Q: The target is the hydrogenase maturation factor HypA: MHELSLCESIVAMVAESARREGLHRVTRVTVDIGVASAIDPDALLFCFPIVTEGTAAAEAELAVNRIALKARCAGCGTDFSPETLISPCPACGGHDRTLLAGRDMRVVSFEGE

The starting design is a 74-residue minibinder: NPNVASPFETDEERYRRIARLAKAYAIRKGEELGREIESGKLSDEEAAEKLRIHGSMLRFYADNVRMAEEAAAQ

The two are predicted to dock like this:
């Protein structure tokens, strides 16, 4: 399960950062998950408390933000929120675009004491 | 630290480590759920949902034990 491996990476990074900042406990970790990512947020939420057991992040809340697709049309510069990765630009009908959001996952922040 | 992955960890050792963590978490959360049910504060629907989630954790534990045993038999 790739969400398990991802959880292990998140917890390792957060525990190391907390140690460097002198935090004794991590209480909250916040992640953004794009709606078009391959990451199942329920699987991530399931694995997180298991992987944190016995670390500084034990009992920490994992907060998940779902991030909608956002794109900028390369043809006309219109910003739009496509329904799918292949949805055309509503202004010009083009398919050349830069994705601004909605495909990736990243750790946004963590908190502790 | 036995809770942290090792770069030389075999598949069997990883499955056993994950199973050990899942077991510890499931025992702790099972005790909490028992106290919560005894308190009378949960509706039947809330208790059933929490029990279902706890059952998923127990299955995850059992799956990792089985995978460790399969890896050991290779």

How does it sit on the target?

A: It uses two helices. On the first, R14 and R17 form salt bridges with target E8, I18 rests against target L4 and E8, Y25 covers target P49, I50 and E53, and R28 pairs with target E53 and E59. On the second, S56, M57 and F60 gather around target F46, with F60 also reaching target L4 and I50. All structures and effects on binding here are computed, not measured.

Q: The first step is I18V/Y25G, both in the first helix. What happens?

A: The modelled interface deteriorates, and the binder cannot be placed reliably. Valine shortens the side chain that meets target L4, while glycine removes the ring over target P49 and I50 and tends to loosen helices. Either mutation could be responsible. The starting design remains the current lead.

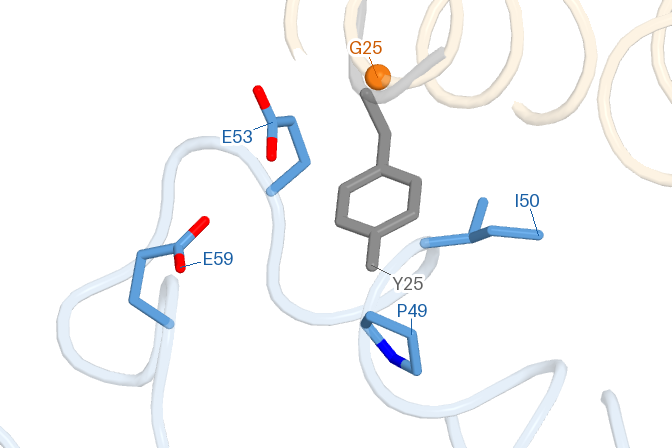
Y25G beside target P49, I50, E53 and E59, with the old side chain gray, the new residue orange and the target's residues blue. Throughout, dashed lines are the polar contacts of just the one model drawn; the text follows the consensus of the predictions, so the two can differ.

Q: What about N64Q, in the second helix?

A: The modelled interface deteriorates here too. Binder N64 has no lasting contact with the target, and glutamine adds only a methylene group, yet the variant has no dependable pose. The contacts don't explain this.

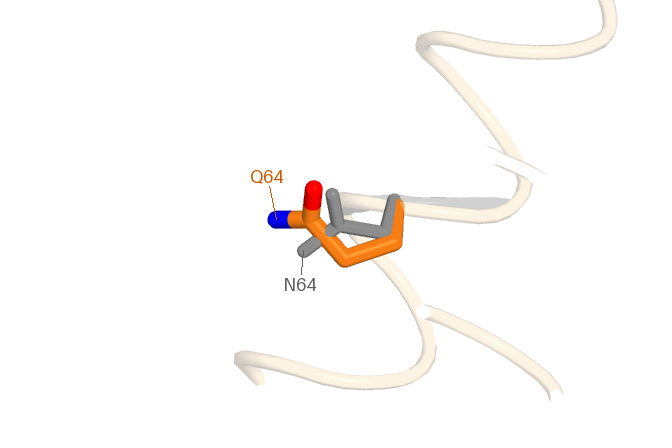
N64Q, with no target residue near enough to draw.

Q: And reversing a charge with R28E?

A: With that mutation the modelled interface deteriorates, and the placement becomes uncertain. Binder R28 pairs with target E53 and E59, so a glutamate there probably trades attraction for repulsion.

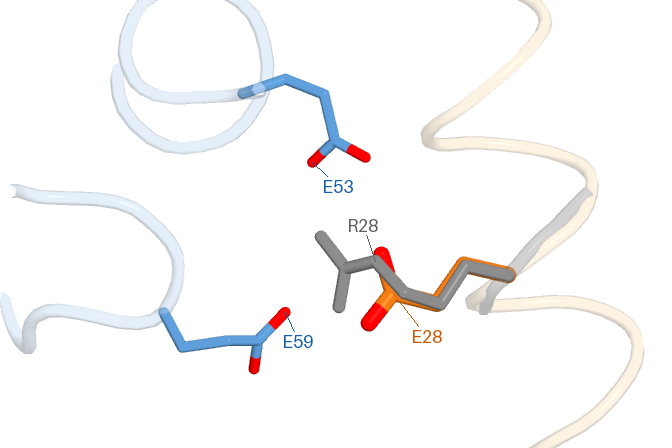
R28E with target E53 and E59.

Q: How does A24E fare, one turn earlier on that helix?

A: The modelled interface deteriorates, with no clear pose emerging. Binder A24 just grazes target E53, and a longer, negative side chain would plausibly crowd or repel it. The current lead is still the starting design.

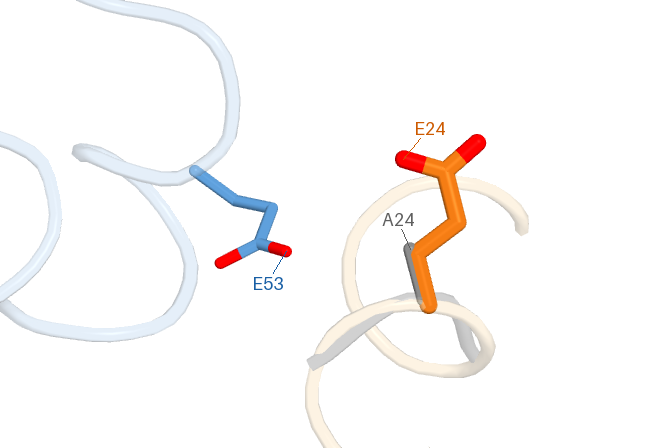
A24E with target E53.

Q: What comes of E13Q/Y25R, both in the first helix?

A: The modelled interface improves greatly, and this becomes the current lead. Binder position 13 makes no steady contact before or after. R25 keeps the tyrosine's contacts with target P49 and I50 but exchanges E53 for F46. Arginine's long stem and flat tip can lie against nonpolar and aromatic groups, which may suit this patch.

The pose also shifts. Binder V4 now meets target E53 and G54, and binder Y15 meets target L4, while the salt bridges from binder R17 and R28 disappear. This step alone cannot divide the credit between the mutations.

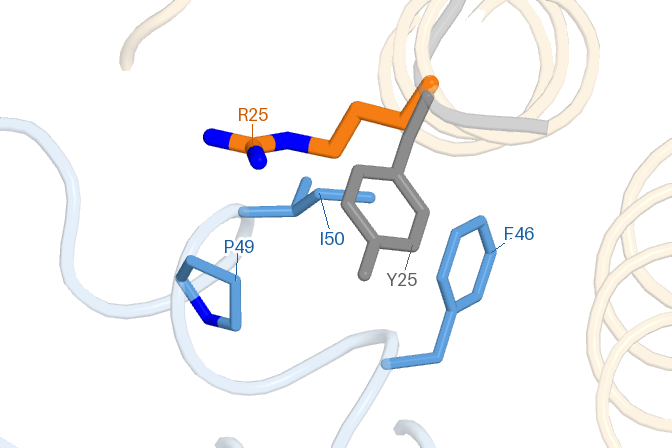
Y25R with target F46, P49 and I50.

Q: From there, what does L21V/M67I do, with one mutation in each helix?

A: The modelled interface deteriorates sharply, so neither is kept. Binder V21 still touches target I50, and binder position 67 goes from brushing target M1 to brushing L4. Despite some new contacts elsewhere, binder V4 leaves target E53 and G54, and binder I18 moves from target L4 to I50. Both new residues branch near the backbone and may fit the helices less well, but their effects can't be separated.

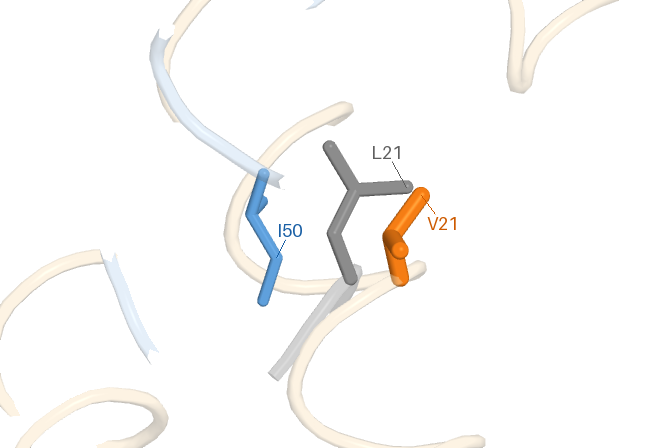
L21V with target I50.

Q: And R52N, in the second helix?

A: It causes a large deterioration in the modelled interface. Binder R52 forms a salt bridge with target D42, whereas the short, neutral asparagine finds no regular partner. The binder shifts, losing its V4 and Y15 contacts and bringing its E9 near the like charge of target E8, although its R17 pairs with E8 again. The bridge to D42 probably helps hold the pose, and R52 stays.

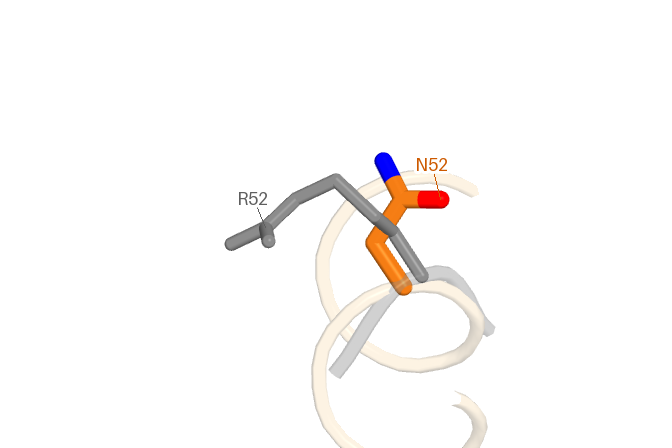
R52N, with no target residue within drawing range.

Q: What does M57H do on the same helix?

A: The modelled interface improves, and H57 joins the current lead. Like methionine, histidine lies against target F46, but now binder A26 and K29 reach that ring as well. The compact, flat side chain may let the first helix close in around it.

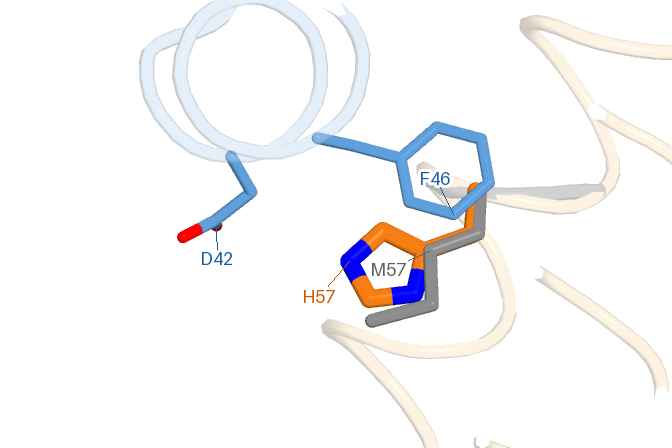
M57H with target D42 and F46.

Q: What about a larger ring there, H57W?

A: The modelled interface deteriorates markedly. Tryptophan still contacts target F46, but binder A26 and K29 no longer do, suggesting that its bulk holds the first helix away. Histidine is retained.

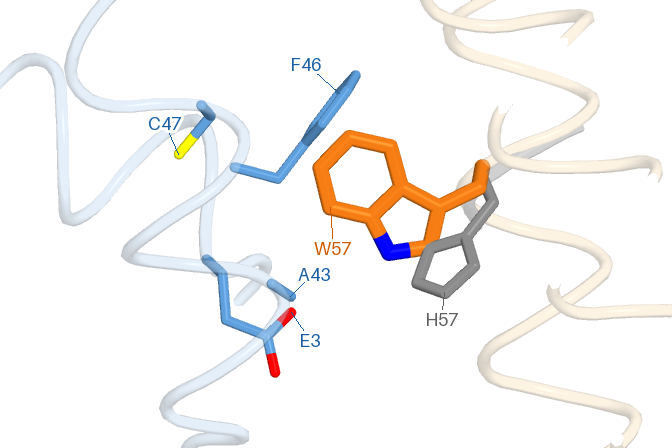
H57W with target E3, A43, F46 and C47.

Q: How about V4A, in the loop near the binder's N-terminus?

A: The modelled interface is essentially unchanged. Alanine touches target E53 as valine does, and binder N1 and N3 pick up contacts with the same residue, perhaps compensating for the smaller side chain. The current lead keeps V4.

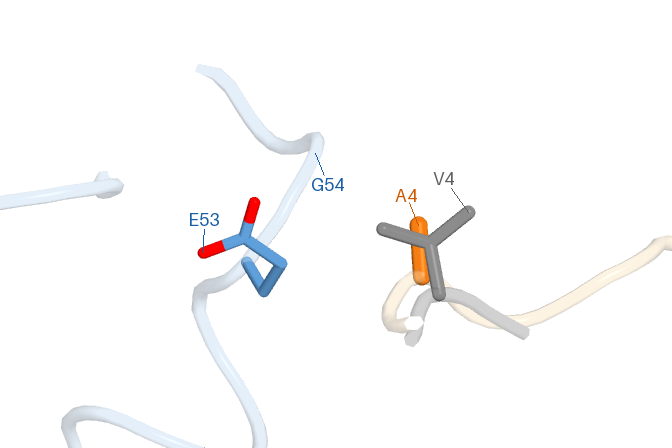
V4A with target E53 and G54.

Q: Back in the first helix, what follows from I18M?

A: The modelled interface deteriorates severely, so I18 stays. The isoleucine sits against target L4, while the methionine variant has no trustworthy placement. Both residues are hydrophobic, so shape and rigidity probably matter here.

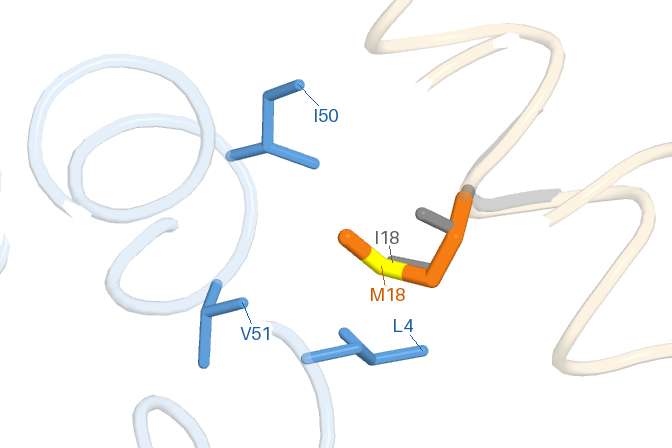
I18M with target L4, I50 and V51.

Q: And F60Y, which adds a hydroxyl in the second helix?

A: The modelled interface deteriorates greatly, and the mutation is dropped. Binder F60 nestles among target M1, L4, F46 and C47. Tyrosine keeps those neighbours and adds target E3 and A43, so more contacts need not mean a better fit. Burying a polar hydroxyl in this largely nonpolar site may be the cost.

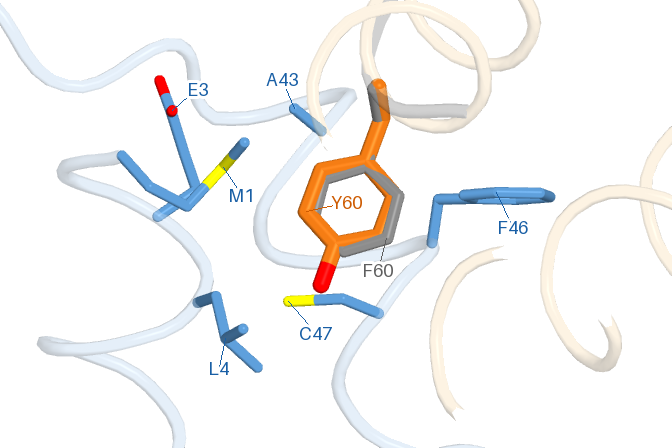
F60Y with target M1, E3, L4, A43, F46 and C47.

Q: What happens with I53Y/S56T, on that helix too?

A: This step brings a steep deterioration in the modelled interface. In the current lead, binder I53 lies against target D42 and binder S56 hydrogen-bonds to target D40. Their replacements meet target F46 instead, the tyrosine only lightly, and the pose shifts. Losing the hold on those aspartates is a plausible cause, though neither mutation is isolated. Both are discarded.

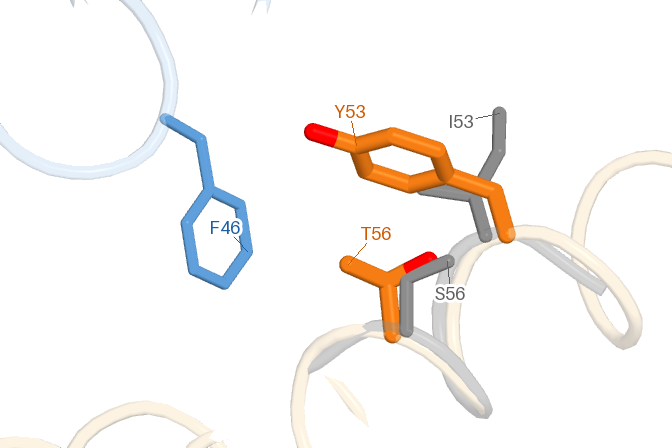
I53Y/S56T with target F46.

Q: What if R25Y restores the original tyrosine?

A: The modelled interface deteriorates strongly. Tyrosine touches the same target residues as arginine, F46, P49 and I50, but the binder moves and its V4, Y15 and A26 contacts are lost. Since binder Q13 is present in both designs, this isolates the value of R25 in the current lead. It seems to support the wider pose, and it stays.

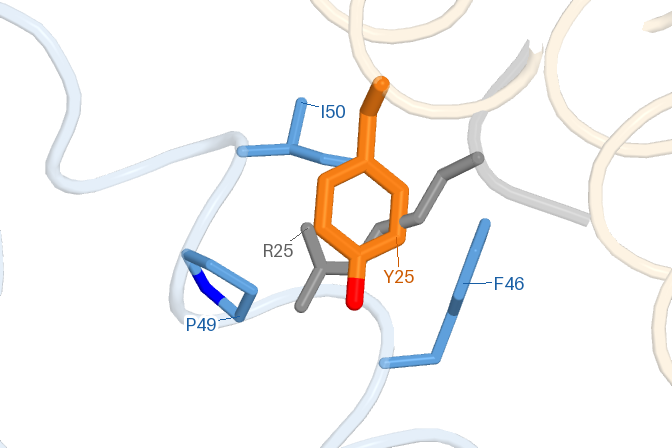
R25Y with target F46, P49 and I50.

Q: How does K29I/M67N turn out, with one mutation per helix?

A: The modelled interface deteriorates by a wide margin, leaving the current lead as it is. Binder K29 leans on target F46 and binder M67 skims target M1, but neither replacement holds a contact. The pose changes, and binder A22 also leaves target F46. Isoleucine may lack lysine's reach, although M67N could contribute too.

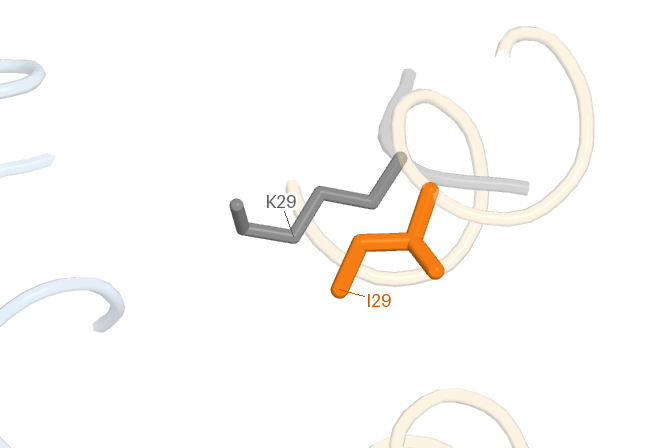
K29I, with no target residue close enough to show.

Q: And H57T, in the second helix?

A: Again the modelled interface deteriorates sharply. Where histidine rests on target F46, threonine only grazes F46 and I50. The binder repositions, and its Y15 and A22 lose their contacts with target L4 and F46. Taken with methionine and tryptophan, this suggests that the site prefers a medium-sized, flat side chain.

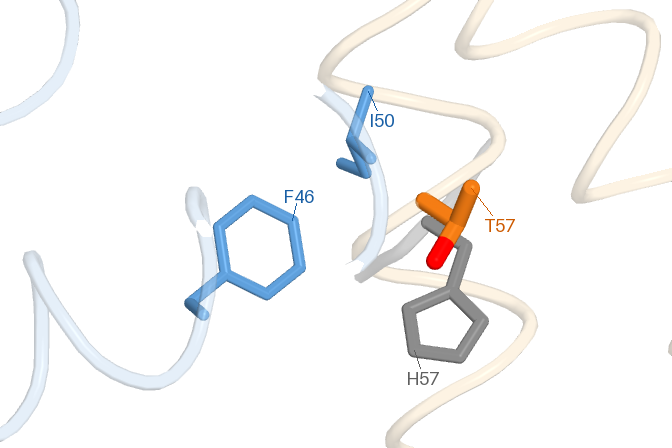
H57T with target F46 and I50.

Q: Which design comes out best overall?

A: The one carrying E13Q/Y25R/M57H, whose modelled interface is confidently predicted and greatly improved over the start: NPNVASPFETDEQRYRRIARLAKARAIRKGEELGREIESGKLSDEEAAEKLRIHGSHLRFYADNVRMAEEAAAQ

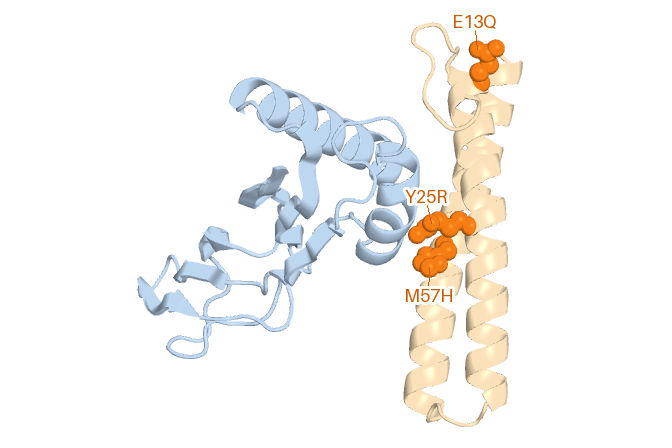
The whole final complex, with the target pale blue, the binder pale orange and the side chains that differ from the start as orange spheres.

Q: So what does this target want from a binder?

A: The predictions favor enclosing target F46 from both helices, using small A22 and A26, long R25 and K29, and a compact ring at H57. Nearby they favor nonpolar packing, with binder F60 among target M1, L4, F46 and C47, binder Y15 and I18 on target L4, and binder L21 on target I50. The target's acidic residues take complementary partners: binder R14 for E8, binder R52 for D42, and binder S56 and R59 for D40.

On the binder, the predictions argue against tyrosine at 25 or 60, methionine at 18, a much larger or smaller residue at 57, and losing the positive side chain at 52. In the starting pose they also disfavor glutamate at 24 or 28, near target E53. Above all, they favor side chains that let both helices settle on the target together, since a mutation can keep its own contacts and still disrupt those elsewhere.